# Mutations in a minibinder against an ADP-ribosylation factor-like protein

The target is ADP-ribosylation factor-like protein 9-like, from Osteoglossocephalai.

Target sequence: MFIVRSSGSQVLVLGLDGAGKTSLLHYFAGNSLIQDVTPTEGFNAVSINKEDFHVEFLEIGGTENLRSYWKKYLCKAQVLVYVVDSSDARRFPLAKKHLHELIAGDPHLALVVLANKQDVAGACGITELHEALSLAEVGDERKLFLIGTYVKKGDSEIPSSVQDARDLIFHMISDSR

Starting binder sequence: NITPVEELTVPEALRQLRQLHARVRRMVADGSASKEDKRALRRLIERHLVWLYANGVSANELFELQAKVEEDLIRLAKQ

Nothing here has been tested at the bench: all structures and all effects on binding are computed predictions.

## Methionine in place of Glu70

Methionine in place of Glu70, in the binder's third helix, is predicted to impair binding. The glutamate lies against the target's Ile126 and Ile147 and hydrogen-bonds to the backbone of Gly148. Methionine cannot offer the same bond, which may be why this design has no reliably modelled binding position. The starting sequence remains the baseline.

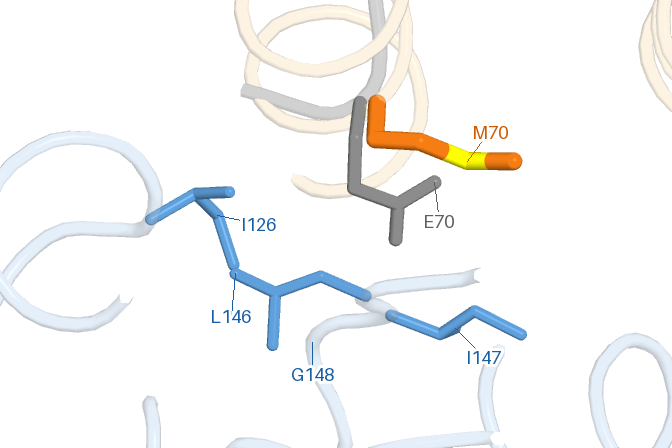
Methionine (orange) in place of Glu70 (gray), overlaid on the earlier pose, with the target's Ile126, Ile147 and Gly148 in blue. These views use one predicted model apiece and draw its polar contacts as dashes; the text goes by what most predictions agree on, which may be fewer bonds.

## Valine in place of Ala77

With valine in place of Ala77, further along that helix, the design is inferior by the score and is set aside. The alanine only grazes the target's Tyr150 and Ser160, and the mutant cannot be placed with confidence. A branched side chain may crowd this spot, and valine also suits helices less well.

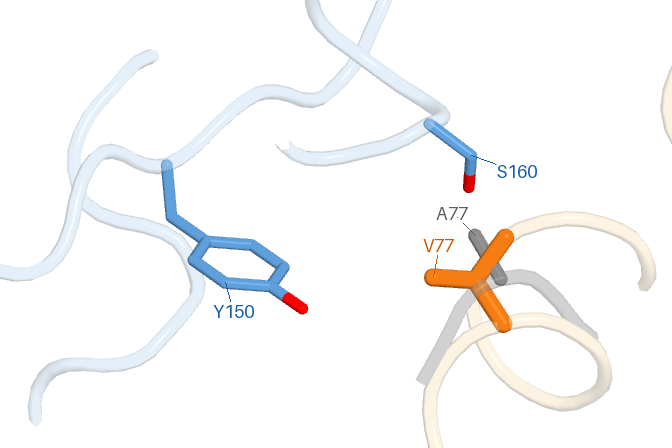
Valine in place of Ala77, near the target's Tyr150 and Ser160.

## Serine in place of Tyr53

Serine in place of Tyr53, in the binder's second helix, is predicted to boost binding greatly. The tyrosine rests on the target's Lys143 and Phe145 and hydrogen-bonds to the backbone of Leu144, whereas serine just brushes the first two. The binder's Leu49 also loosens from Phe145, and its Glu46 comes near the target's like-charged Asp164.

These contacts do not explain the gain, though the large ring may have hindered the helix from settling against the target. The design with Ser53 becomes the baseline.

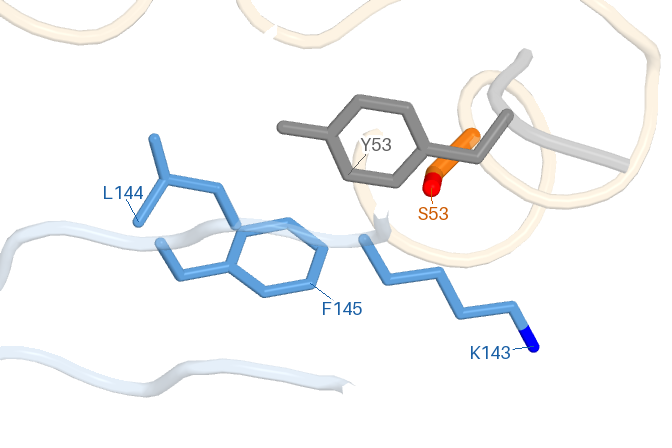
Serine in place of Tyr53, beside the target's Lys143, Leu144 and Phe145.

## Serine in place of Glu70

Predicted binding improves with serine in place of Glu70. Serine gives up the packing against the target's Ile126 and Ile147 but keeps the hydrogen bond to the Gly148 backbone. Its hydroxyl plausibly supplies that bond without bringing a charge into nonpolar surroundings.

Elsewhere, the binder's Arg42 gains contact with Ser160 and a hydrogen bond to Gln163, and its Glu46 moves away from Asp164 and meets His171. The binder's Arg43 loses its salt bridge to Asp167, and its Ile74 leaves Ile126. Ser70 joins Ser53 in the baseline.

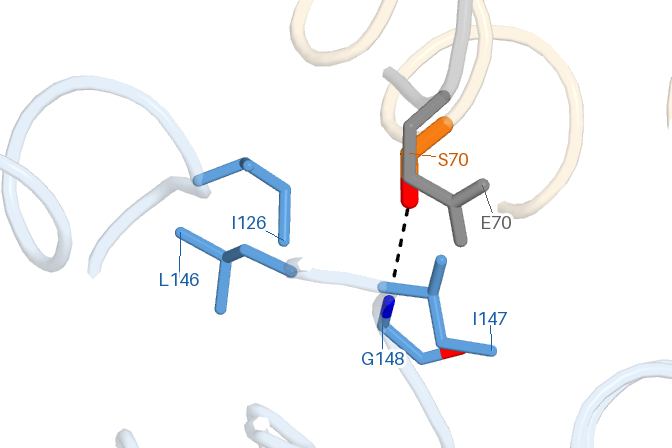
Serine in place of Glu70, with the target's Ile126, Ile147 and Gly148.

## Valine in place of Ser70

Valine in place of the binder's new Ser70 is predicted to diminish binding sharply, so serine stays. No dependable pose emerges. Valine is fairly small but has no hydroxyl to bond with the target's Gly148. Since methionine also scores poorly here, and serine outdoes glutamate, the position appears to favor a small polar group.

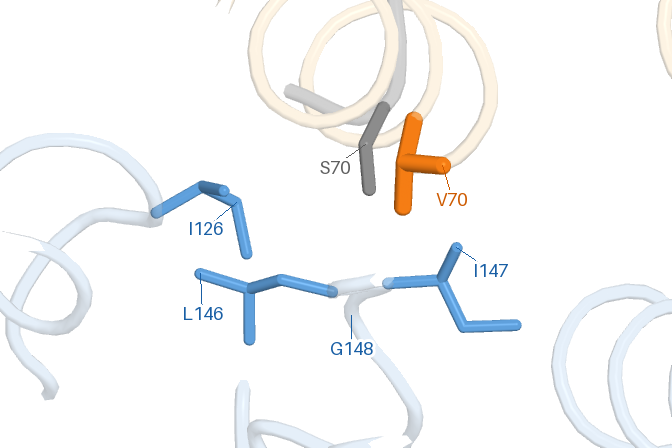
Valine in place of Ser70, overlaid on the earlier pose near the target's Ile126, Ile147 and Gly148.

## Glutamate in place of Gln66

The design with glutamate in place of Gln66, in the binder's third helix, is far inferior by the score and is dropped. Glutamine lies against the target's Phe145, while the mutant's placement is uncertain. The two side chains have nearly the same shape, so the likely cost is a negative charge beside an aromatic ring, or the loss of the amide as a hydrogen-bond donor.

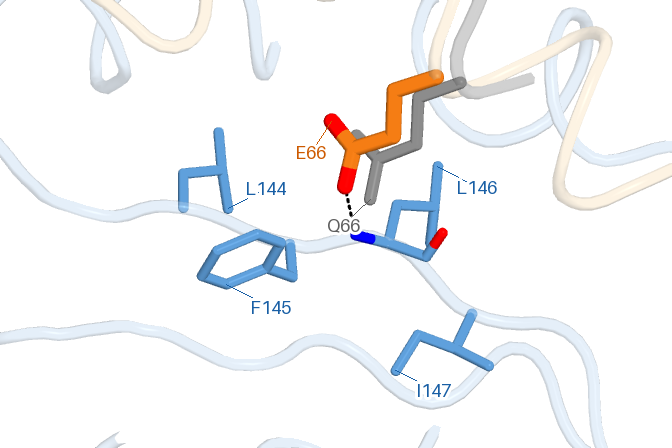
Glutamate in place of Gln66, alongside the target's Leu144, Phe145, Leu146 and Ile147.

## Glutamate in place of Leu49

Glutamate in place of Leu49, in the binder's second helix, is predicted to impair binding severely, and leucine is retained. Leucine makes only slight contact with the target's Phe145, yet without it the complex cannot be modelled convincingly. A charge may be poorly tolerated near that ring, or leucine may help hold the binder's own helices together.

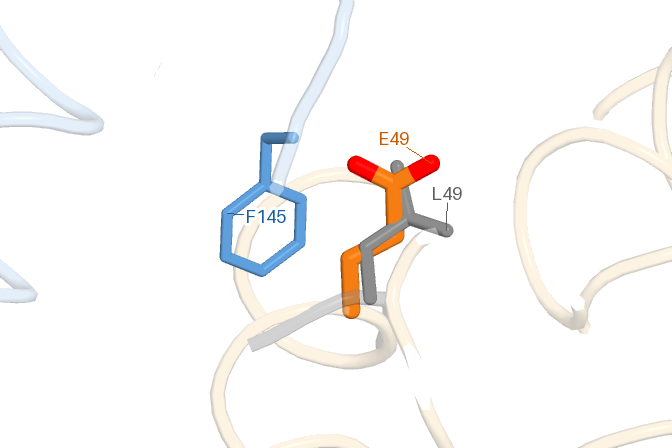
Glutamate in place of Leu49, overlaid on the earlier pose next to the target's Phe145.

## Glutamine in place of Arg42

Predicted binding diminishes steeply with glutamine in place of Arg42, also in the second helix. Arginine lies along the target's Ser160 and Asp164, hydrogen-bonds to Gln163 and forms a salt bridge with Asp164. Glutamine is shorter and neutral, and gives no trustworthy pose. This acidic patch probably needs the positive charge and reach of arginine, which stays in the baseline.

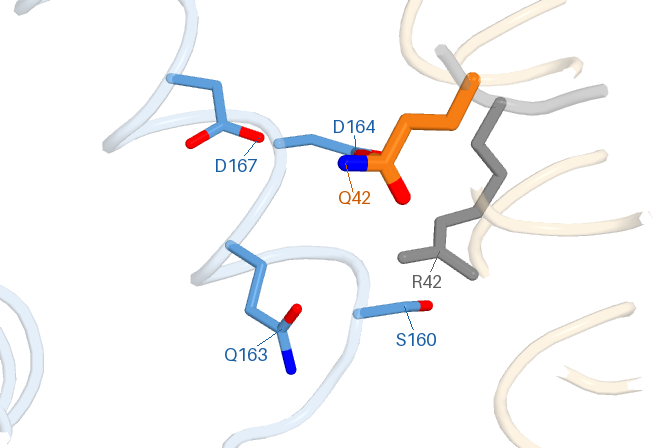
Glutamine in place of Arg42, facing the target's Ser160, Gln163, Asp164 and Asp167.

## Asparagine in place of Phe63

Asparagine in place of Phe63, early in the binder's third helix, makes the design far inferior by the score. The phenyl ring sits against the target's Thr127 and His130, and the mutant has no well-defined position on the target. A small polar amide presumably cannot replace that broad nonpolar surface. The baseline is unchanged.

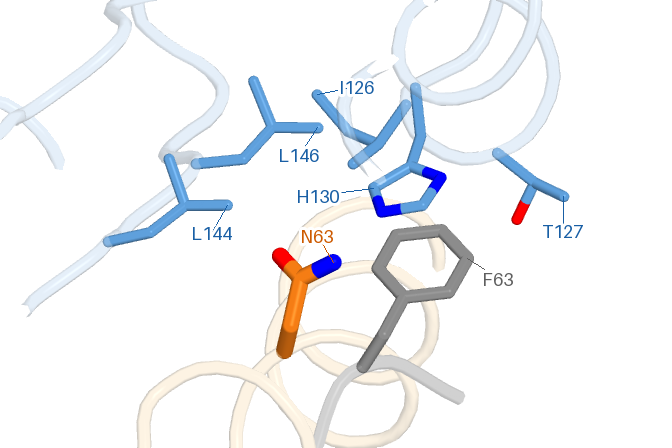
Asparagine in place of Phe63, near the target's Ile126, Thr127 and His130.

## Alanine in place of Glu46

Alanine in place of Glu46, in the binder's second helix, is predicted to improve binding. Glutamate contacts the target's Asp167, Leu168 and His171 and hydrogen-bonds to the Leu168 backbone, but its negative charge lies close to that of Asp167. Alanine only skims these residues, and relief from the repulsion probably outweighs the lost contact.

Nearby, the binder's Arg47, Leu49 and Val50 settle against His171, Phe145 and Leu168, respectively. Its Gln66 leaves Phe145, and its Glu71 loses hydrogen bonds to the backbone of Ile126 and Thr127. The baseline now carries Ala46, Ser53 and Ser70.

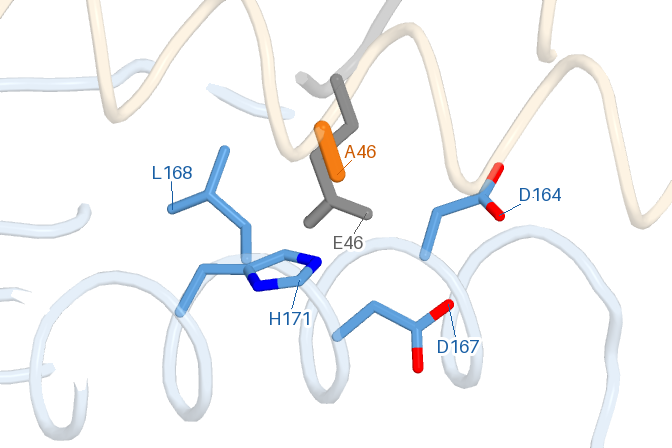
Alanine in place of Glu46, opposite the target's Asp164, Asp167, Leu168 and His171.

## Phenylalanine in place of Arg47

Phenylalanine in place of the binder's neighboring Arg47 leaves predicted binding essentially unchanged. Both side chains rest against the target's His171, suggesting that this contact does not depend on a positive charge. The baseline keeps arginine.

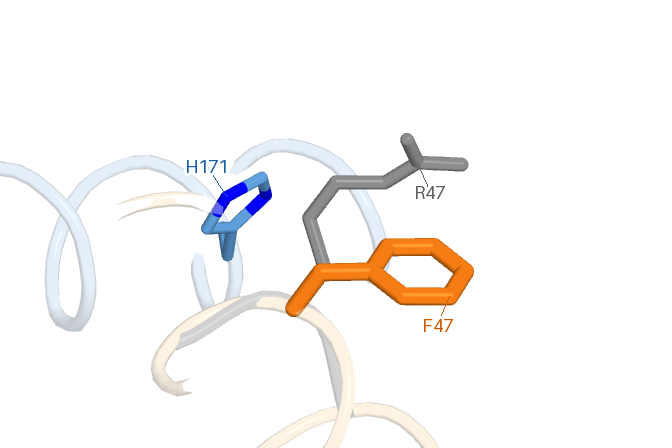
Phenylalanine in place of Arg47, beside the target's His171.

## Serine in place of Phe63

Serine in place of the binder's Phe63 is predicted to diminish binding greatly and is not adopted. In this baseline the ring covers the target's Ile126, Thr127 and His130. Serine instead hydrogen-bonds to His130 and touches Leu144.

The binder's Ser58 and Asn60 gain interactions with Asp140, and its Gln66 returns to Phe145, but its Arg47 parts from His171 and its Val50 from Leu168 and Met172. As with asparagine, a small polar group seems a poor substitute for the ring, even when it finds a bonding partner.

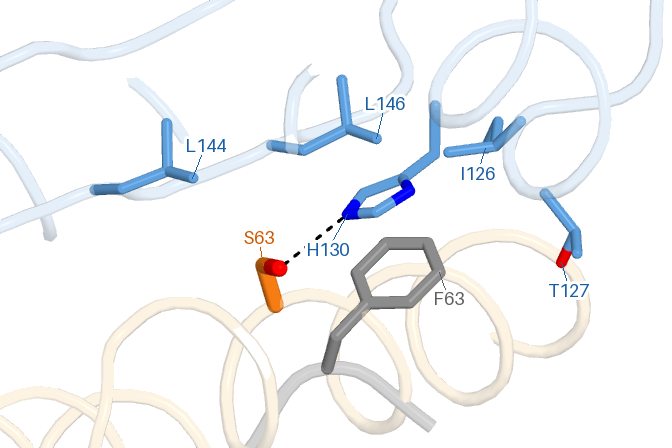
Serine in place of Phe63, with the target's Ile126, Thr127, His130 and Leu144.

## Threonine in place of Ala54

With threonine in place of Ala54, in the binder's second helix, the design is about level by the score, so alanine stays. Alanine scarcely reaches the target's Lys143. Threonine hydrogen-bonds to both Lys143 and Asp175, and the binder's Gln66 regains Phe145. The new bonds may simply replace ones that these charged residues would make with water.

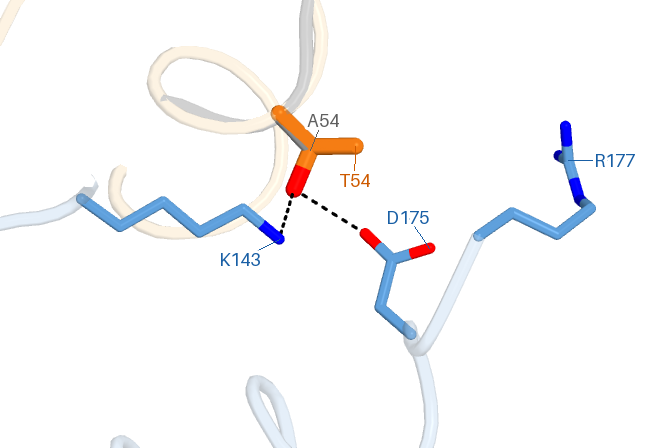
Threonine in place of Ala54, near the target's Lys143, Asp175 and Arg177.

## Histidine in place of Arg47

Histidine in place of the binder's Arg47 has no appreciable effect on predicted binding and is not carried forward. Like arginine and phenylalanine, it lies against the target's His171. All three have a flat group to offer, which may be enough here.

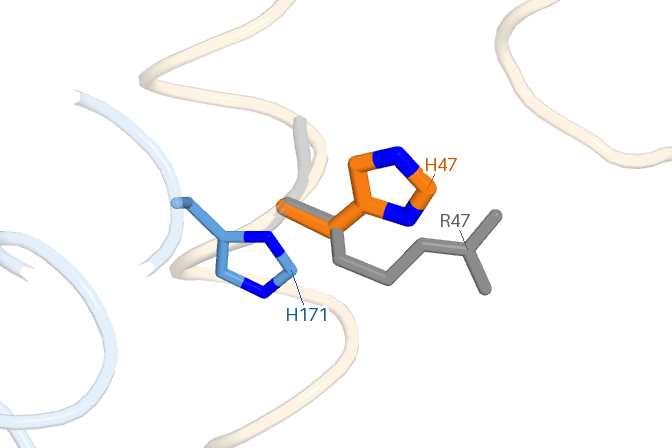
Histidine in place of Arg47, next to the target's His171.

## Arginine in place of Lys78

Predicted binding holds steady with arginine in place of Lys78, at the end of the binder's third helix. Lysine hydrogen-bonds to the backbone of the target's Gln118 and lies on Tyr150. Arginine keeps the Tyr150 contact but touches Asp119 and bonds to its backbone instead. The exchange appears even, and lysine remains.

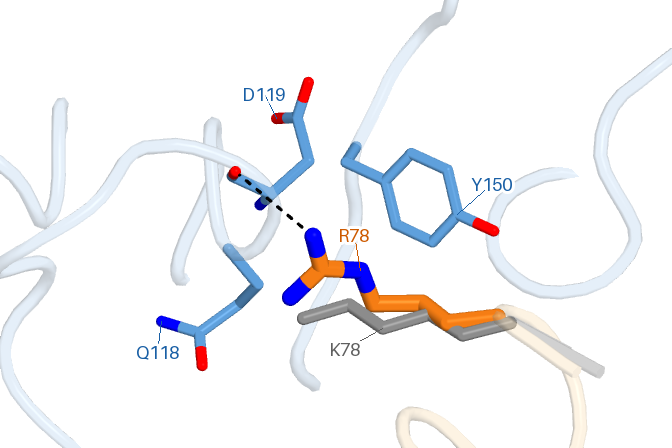
Arginine in place of Lys78, with the target's Gln118, Asp119 and Tyr150.

## The final design and what the target favors

The best design carries alanine in place of Glu46, serine in place of Tyr53 and serine in place of Glu70. It is far superior to the starting binder by the score, and its interface is modelled with confidence.

Final binder sequence: NITPVEELTVPEALRQLRQLHARVRRMVADGSASKEDKRALRRLIARHLVWLSANGVSANELFELQAKVSEDLIRLAKQ

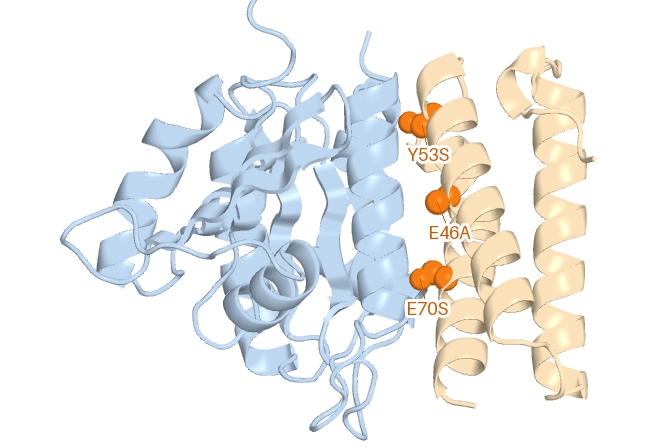
The whole final complex, with the target in pale blue, the binder in pale orange and the mutated side chains as orange spheres.

On the binder's second helix, the predictions favor positive charge facing the target's acidic residues: Arg42 pairs with Asp164, while the unvaried Arg39 and Lys35 pair with Asp167 and Glu157. They prefer small, neutral alanine to glutamate at binder position 46, and serine to bulky tyrosine at 53. The binder's Leu49 and Val50 supply nonpolar contact, the first with Phe145 and the second with Leu168, His171 and Met172.

On the third helix, they favor the binder's large aromatic Phe63 against Ile126, Thr127 and His130. They also favor neutral polar groups that reach the target's backbone, with Gln66 bonding to Leu146 and Ser70 to Gly148. Position 77, beside the target's Tyr150, does better with alanine than valine. The binder's Ala59 and Asn60 bond to the target's Gly139, and its Ile74 lies against Gln118, Gly148 and Tyr150, though none of the three is varied.

Binder positions 47, 54 and 78 tolerate the mutations tried without benefit. The predictions argue against negative charge at 46, 49 or 66, loss of the positive charge at 42, small polar residues at 63 and nonpolar residues at 70.